Tuning a nanobody against a rhodanese domain

The target, a rhodanese domain-containing protein from Actinomycetota: MKKVTTLTVVAISAIAMLTGCSSTNEAIKKVDPVKFSEVIAQPGVIILDVRTPEEFNAGHITNAININLEGSDFSSEVSKLDKNATVAVYCRSGNRSGVATDQMAEIGFTDMYDMQGGIVDWEAAGGPVVK

The starting binder, a 122-residue nanobody: QVQLVESGGGSVQAGGSLRLSCAASGSTFGILSMGWYRQAPGKQRELVAAIYVIKGIKYADFVKGRFTISRDNAKNTVYLQMNSLKPEDTAVYYCKAVGARYLAPPDDYDYWGQGTQVTVSS

Computed backbone of the complex, before any changes:
Amino acid sequence: MKKVTTLTVVAISAIAMLTGCSSTNEAIKKVDPVKFSEVIAQPGVIILDVRTPEEFNAGHITNAININLEGSDFSSEVSKLDKNATVAVYCRSGNRSGVATDQMAEIGFTDMYDMQGGIVDWEAAGGPVVK
Amino acid sequence: QVQLVESGGGSVQAGGSLRLSCAASGSTFGILSMGWYRQAPGKQRELVAAIYVIKGIKYADFVKGRFTISRDNAKNTVYLQMNSLKPEDTAVYYCKAVGARYLAPPDDYDYWGQGTQVTVSS
Repeated sequence: MKKVTTLTVVAISAIAMLTGCSSTNEAIKKVDPVKFSEVIAQPGVIILDVRTPEEFNAGHITNAININLEGSDFSSEVSKLDKNATVAVYCRSGNRSGVATDQMAEIGFTDMYDMQGGIVDWEAAGGPVVK
Repeated sequence: QVQLVESGGGSVQAGGSLRLSCAASGSTFGILSMGWYRQAPGKQRELVAAIYVIKGIKYADFVKGRFTISRDNAKNTVYLQMNSLKPEDTAVYYCKAVGARYLAPPDDYDYWGQGTQVTVSS
């Protein structure tokens, strides 16, 4: 009975691993520009633009920080951010931010929003940009 | 694909009012903005008013408070209430919708109605 109880605890740990996989699926929420605008209005949200510096300087979302996904130092630069913070991530059209959020989830970020359609759809939806 | 059906155009005397409607149908889930453009003979098509899903209404300067754009989200319908109409408002009025790129082919997400004639006589 006591040894079977130990095996039951291991089975509970296996269930926790399955729950962990479900929690991994929840680390990244893919959202439209409307939901993205609601998320970034909350205090403490990090707004991350993963485009090139040239793209960023041509126009970006207010208070966004720029860490270039295609830069050789992307992983080290994003690791400086608070991994417990909510991070709202975007690029031009959504492709790079999908890659970025996948890598950030592996690093340990647990609460991320990835804007579908990127800044192109953000602007088409009336979202403001600054230079 | 999005189809736009305009209605409410017609003829009116100066100082009168018209209300344009534009109903969007089809794949309307991803519409990011809707608005009105107009084209008078010999002129380029110009913005009149637009309403965006995040925030904001934009009016052309010539509107000067005479027109009001509104949206019924449940019907995907945009209205343009046009008051104090002037002869220079005579034009074909076109509804425009802009769809999300991630839901449509990347090279064409602007949708236009067929246009409705507005004629304002002295």

The site on the target combines helical residues (P33, V34, S37, V120, D121, W122, A124 and A125) with loop residues (D32, Q116, G117, G126 and G127). The nanobody meets it with L32 from CDR1, Y52, V53 and I54 from CDR2, and R101 and Y102 from CDR3. Numbering runs sequentially along each chain, with no antibody scheme.

Every structure here is predicted, and every effect comes from a computed assessment of the interface, with nothing measured. Mutations are always in the binder. Each mutant is built on and compared with the reference, the best design so far.

The first mutant is S33L+I54R+R101K. S33 grazes target A124, while R101 rests on V120 and hydrogen-bonds to D121 through its backbone. I54 nestles among target P33, V34, S37, W122, A125 and G127, with a backbone hydrogen bond to A125. The predicted effect is strongly negative, and the binder can no longer be placed reliably. A charged arginine in that largely nonpolar hollow is a plausible cause, though the other mutations may contribute.

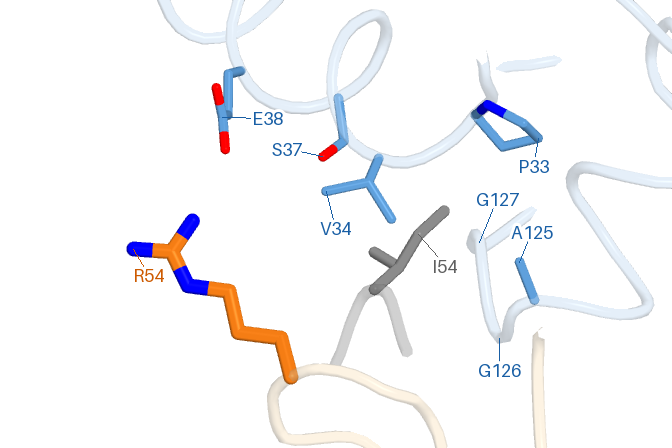
I54R overlaid on the reference pose near target P33, V34 and A125, with the old side chain gray, the new one orange and target residues blue. Throughout, dashed lines are the polar contacts of just the one model drawn; the text follows the consensus of the predictions, so the two can differ.

G99D+R101L+Y109D changes CDR3. G99 lies at the edge of target D121, R101 meets V120 and D121, and Y109 has no lasting contact. Predicted binding is weaker. L101 keeps the V120 contact and the backbone bond, and binder K55 settles against target G126. Removing a positive charge and adding negative ones probably suits the acidic D121 poorly.

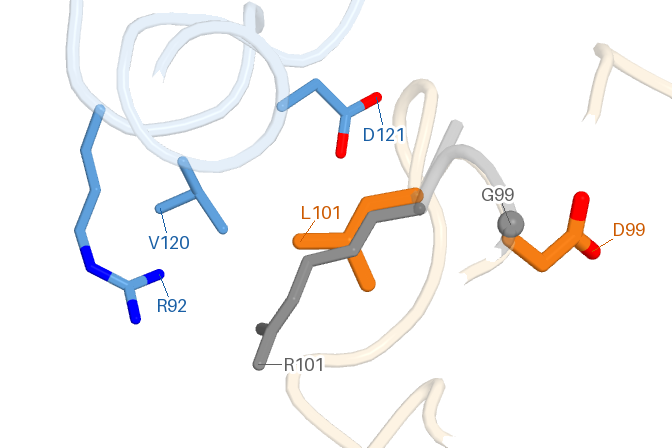
R101L and G99D with target R92, V120 and D121.

In L32I+I54N+V98M, the outgoing L32 lies against target D121, A124 and A125, I54 fills its hollow, and V98 skims A124. This mutant underperforms badly in silico and yields no trustworthy complex. Polar asparagine may be a poor filler for the hollow, and isoleucine's earlier branch could also disturb position 32.

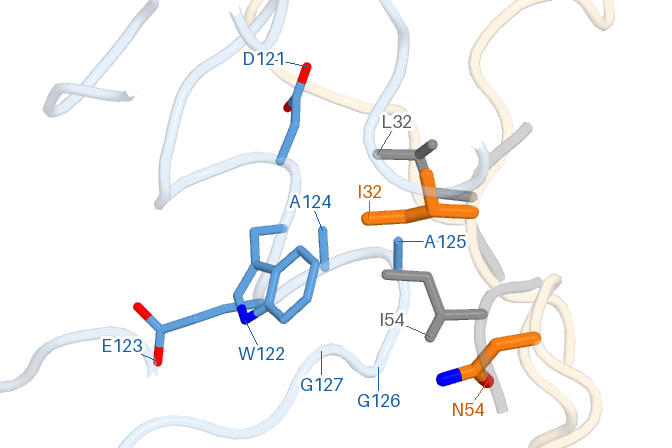
I54N and L32I overlaid on the reference pose, beside target D121, W122, A124 and A125.

K55L+V98T alters two residues in slight contact, K55 with target G126 and V98 with A124. The result is a predicted gain, and this becomes the reference. L55 now rests against G126, while T98 stays peripheral. Leucine may cover the exposed glycine backbone better than a flexible, charged lysine, but the two mutations are not tested separately.

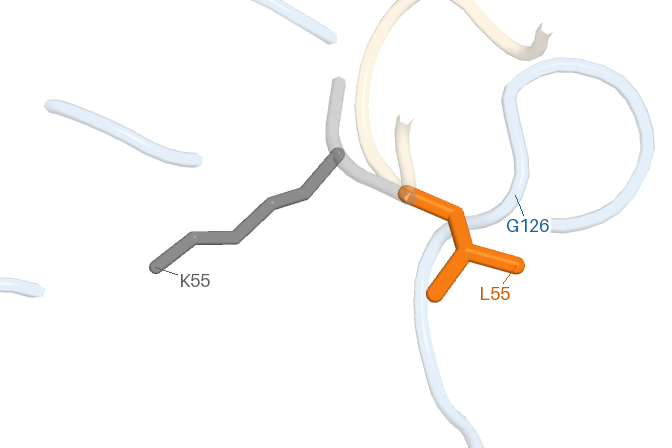
K55L beside target G126.

L32M+I54V keeps both positions hydrophobic. L32 covers target D121, A124 and A125, and I54 now reaches P33, V34, W122 and A125 through G127. The predicted loss is large, with the binder's placement uncertain. Valine is only one carbon shorter than isoleucine and methionine is a common substitute for leucine, which suggests that exact shape matters at one or both positions.

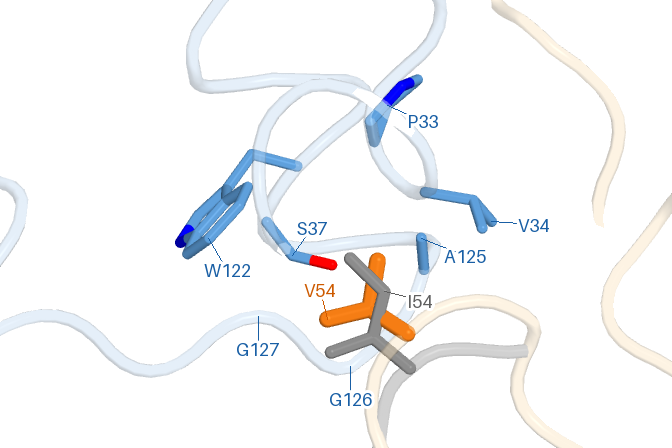
I54V among target P33, V34, W122 and A125.

Next comes Y52L+R101K. Y52 lies over target A125 and G126, and in this reference R101 adds a salt bridge with D121 to its earlier contacts. The predicted effect is negative. L52 keeps the tyrosine's partners, and binder L55 gains a backbone bond to A125. K101 retains its own backbone bond but loses V120 and the salt bridge, ending up against target S93 and near the positive R92. That repulsion may be part of the cost.

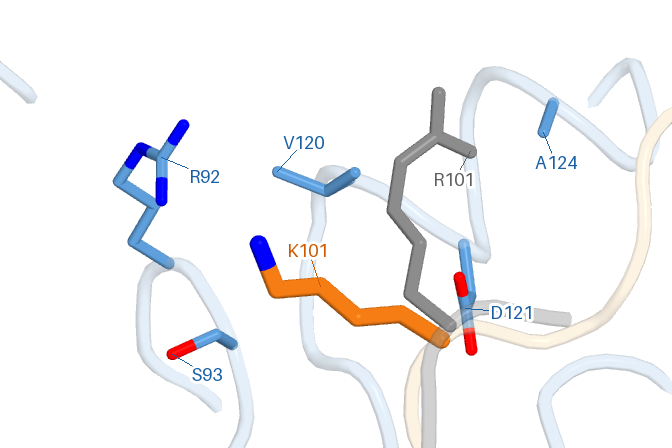
R101K with target R92, S93, V120 and D121.

S33A+A100I replaces two small residues that only brush the target, S33 at A124 and A100 at D121. Predicted binding is much weaker, and no dependable pose emerges. Such light contacts explain little, though isoleucine may crowd the loop near D121, or the serine hydroxyl may be missed.

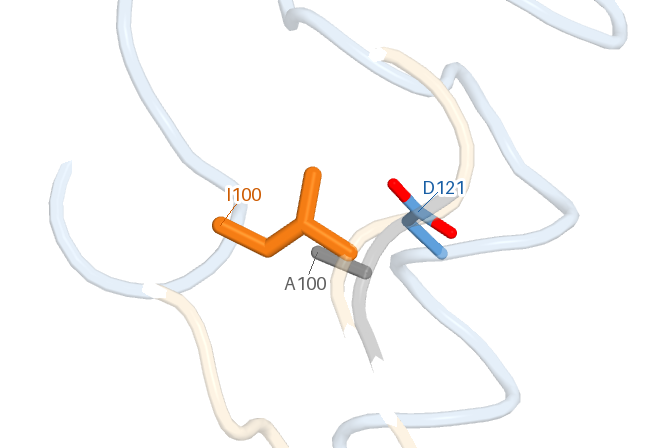
A100I next to target D121.

Y52N+I54Q puts amides in place of Y52, which covers target A125 and G126, and I54, which occupies the adjoining hollow. The mutant falls far short of the reference in silico, without a credible docked structure. Amides are costly to bury without hydrogen-bond partners, and this surface probably offers too few.

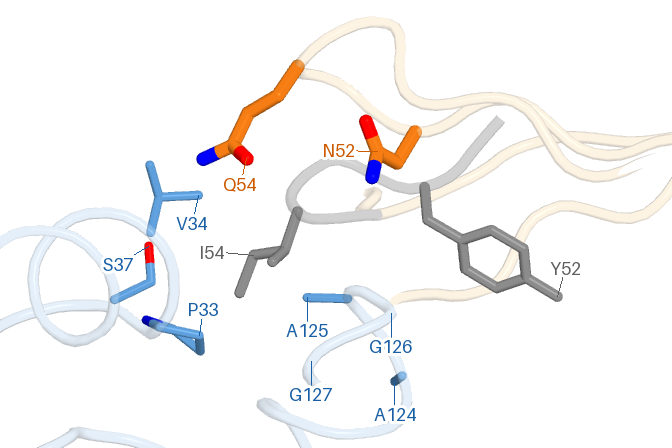
I54Q and Y52N overlaid on the reference pose, near target P33, V34, A125 and G126.

In S33G+R101L+Y102F, S33 borders target A124 and R101 holds V120 and D121. Y102 leans on target D32, Q116 and G117, with a backbone bond to D121. The outcome is a large predicted loss. F102 keeps all of the tyrosine's contacts, and G33 remains marginal. L101 touches target S93 and V120 and keeps the backbone bond, but cannot form a salt bridge. The missing charge may matter, although the contacts hardly account for so steep a drop.

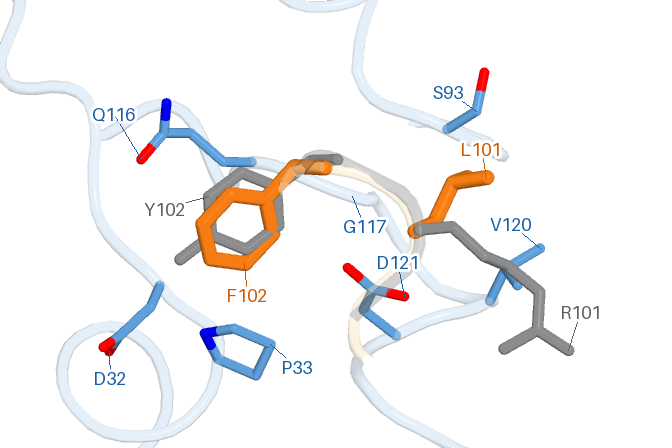
Y102F and R101L with target D32, Q116, G117, V120 and D121.

I57P+G99R changes I57, which has no regular target partner, and G99, on the fringe of target D121. Predicted binding is stronger, and both mutations carry forward. Neither new residue makes a persistent contact, so the cause is unclear. Proline might stiffen the end of CDR2, or arginine might offer long-range attraction to the acidic site.

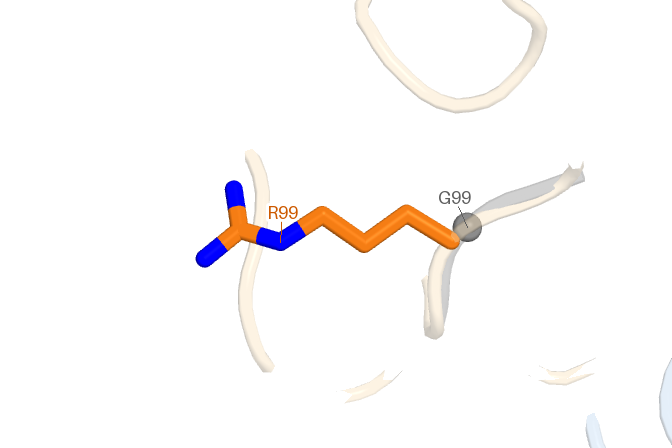
G99R, with no target residue close enough to be drawn.

L32K+V53Y+A100Y touches all three loops. L32 sits against target D121, A124 and A125, and A100 skirts D121. V53 contacts target V34 and A125, here with a backbone bond to A125. The predicted effect is sharply negative, leaving the binding mode unresolved. The tyrosines may be too bulky, and lysine's charge may not make up for leucine's fit against the alanines.

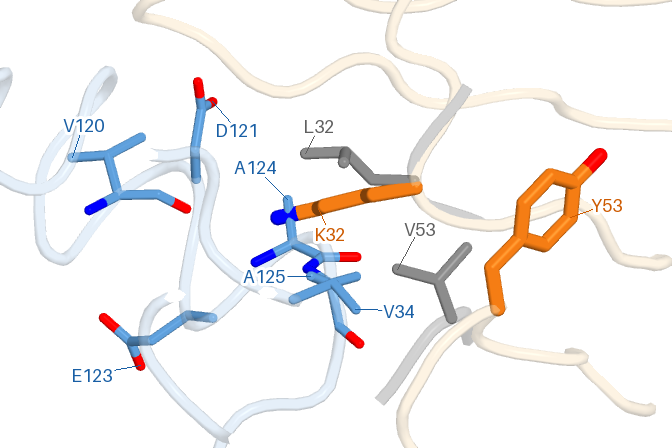
L32K and V53Y overlaid on the reference pose, near target V34, D121, A124 and A125.

Y52E+Y102I removes the ring that covers target A125 and G126 and the one that meets Q116 and G117. In silico it underperforms by a wide margin, and the complex cannot be modelled with confidence. Flat rings can lie close over glycine backbone, which a charged glutamate or a branched isoleucine probably does less well.

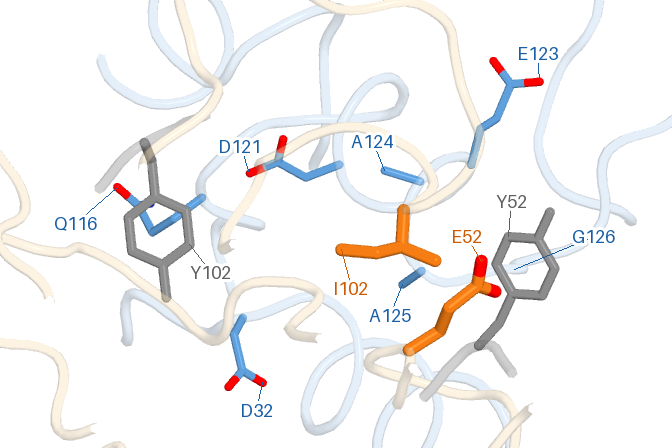
Y52E and Y102I with target Q116, D121, A125 and G126.

With F29S+S33N+P105D, only S33 starts in contact, lightly touching target A124. This mutant outperforms the reference in silico and replaces it. N33 makes a hydrogen bond to the backbone of A124, while S29 and D105 stay clear of the target. Asparagine's longer reach is the most visible explanation, though the other two could act through loop shape.

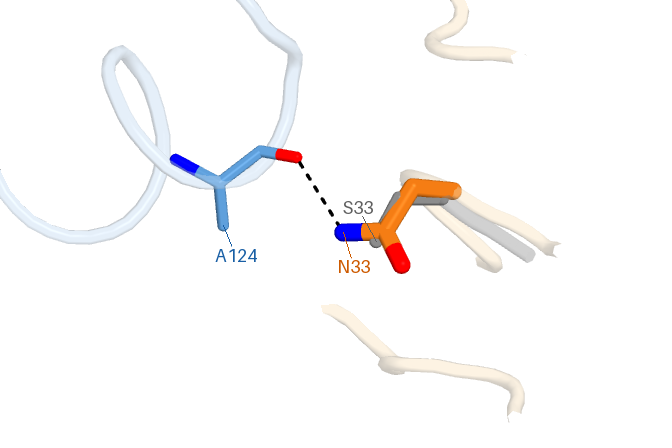
S33N beside target A124.

Y52H+A100R swaps Y52, now spread across target A124, A125 and G126, and A100, at the margin of D121. Predicted binding is far weaker, with no settled pose. Histidine offers a smaller, more polar ring. Arginine might seem a natural partner for D121, but position 100 may lack room for it.

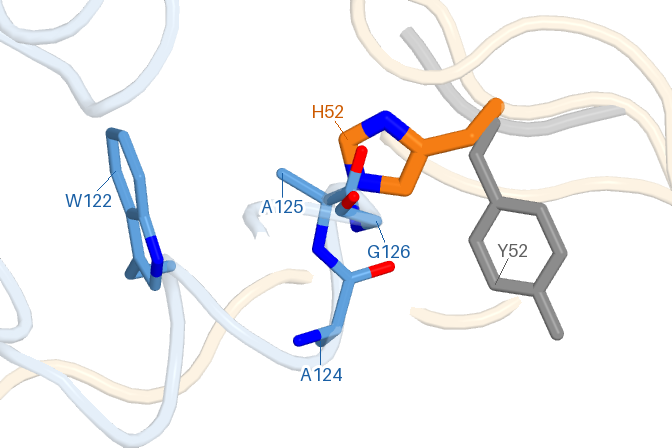
Y52H overlaid on the reference pose, with target W122, A124, A125 and G126.

Y52L+R101K returns on the current reference, where Y52 spans target A124 through G126 and R101 has its V120 contact and backbone bond to D121. This time the predicted loss is large. L52 no longer reaches A124, and K101 keeps the bond but loses V120. Neither a lost salt bridge nor closeness to R92 appears here, so reduced surface coverage may be the better explanation for both attempts.

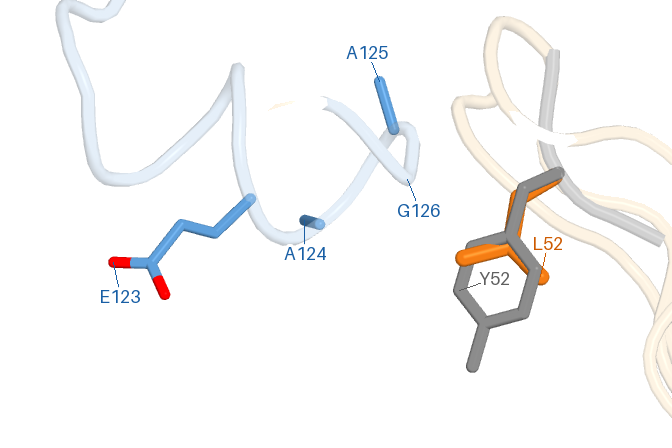
Y52L with target A124, A125 and G126.

A100V+Y102V changes A100, just touching target D121, and Y102, which meets Q116 and G117 and bonds to D121 through its backbone. The effect is predicted to be strongly negative. V100 remains marginal, V102 loses all steady contact, and binder I54 slips away from target S37. Valine is probably too short to replace the ring, and the backbone bond goes with it.

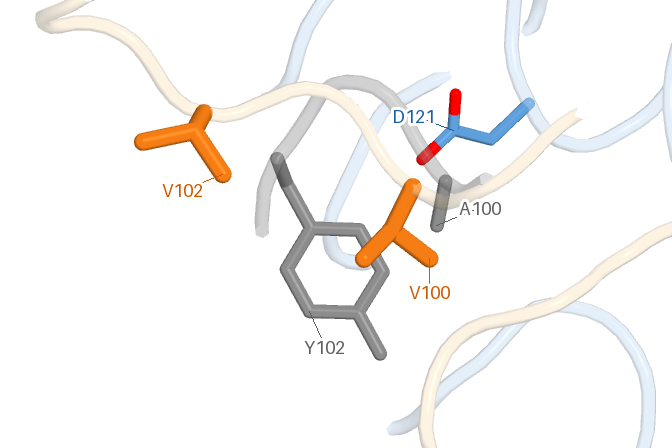
Y102V and A100V near target D121, with the old binder overlaid on the new pose.

I54Y+L55V+Y102I alters I54 in its hollow, L55 against target G126, and Y102 against Q116 and G117. Predicted binding weakens greatly, and the binder finds no reliable position. Tyrosine may overfill the hollow, while the other two mutations shrink side chains that touch the target.

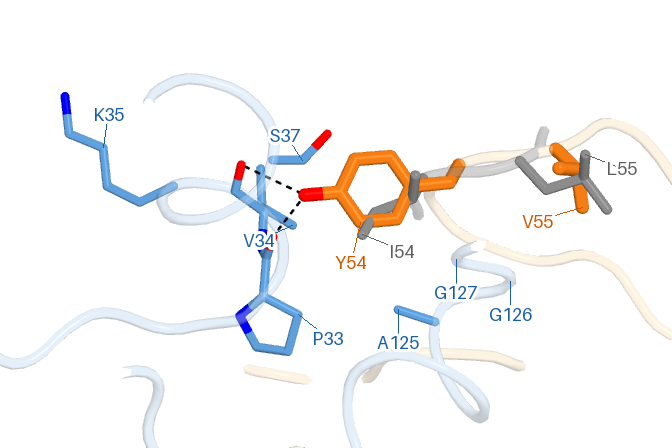
I54Y and L55V with target P33, V34, S37, A125 and G126.

The best design overall combines K55L+V98T, I57P+G99R and F29S+S33N+P105D. Its modelled interface is confident, and its predicted binding is far stronger than that of the start.

The final sequence: QVQLVESGGGSVQAGGSLRLSCAASGSTSGILNMGWYRQAPGKQRELVAAIYVILGPKYADFVKGRFTISRDNAKNTVYLQMNSLKPEDTAVYYCKATRARYLADPDDYDYWGQGTQVTVSS

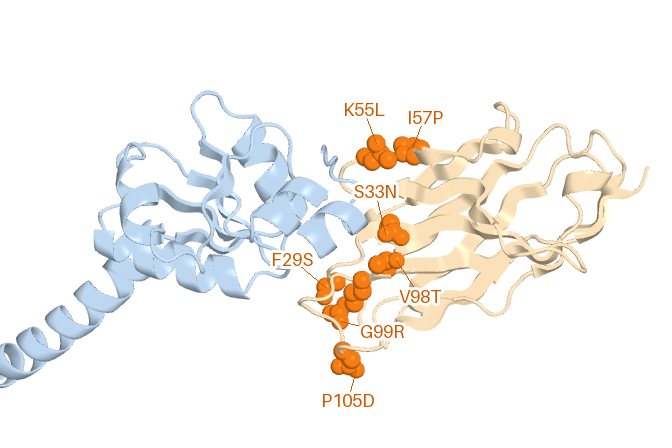
The whole final complex, with the target pale blue, the binder pale orange and side chains that differ from the start as orange spheres.

The predictions favor a binder that fits closely around target A124, A125 and G126 while holding on to D121. Isoleucine at binder position 54 fills the hollow by target P33, V34 and W122 and bonds to the A125 backbone. Every mutant that replaces it, whether with a smaller, larger, polar or charged residue, loses its pose. Around it, the favored side chains are leucine at 32, valine at 53 and tyrosine at 52, all covering A125. In CDR3, arginine at 101 reaches target V120, the ring of Y102 lies against Q116 and G117, and both offer backbone bonds to D121.

The predicted gains come with changes at or beyond the rim, including leucine at 55 against target G126 and asparagine at 33 for the A124 backbone. The predictions argue against enlarging A100, trading either tyrosine for a smaller side chain, or replacing R101 with lysine or leucine. Since every mutant carries several mutations, these preferences are inferred from combinations, and no single position is tested alone.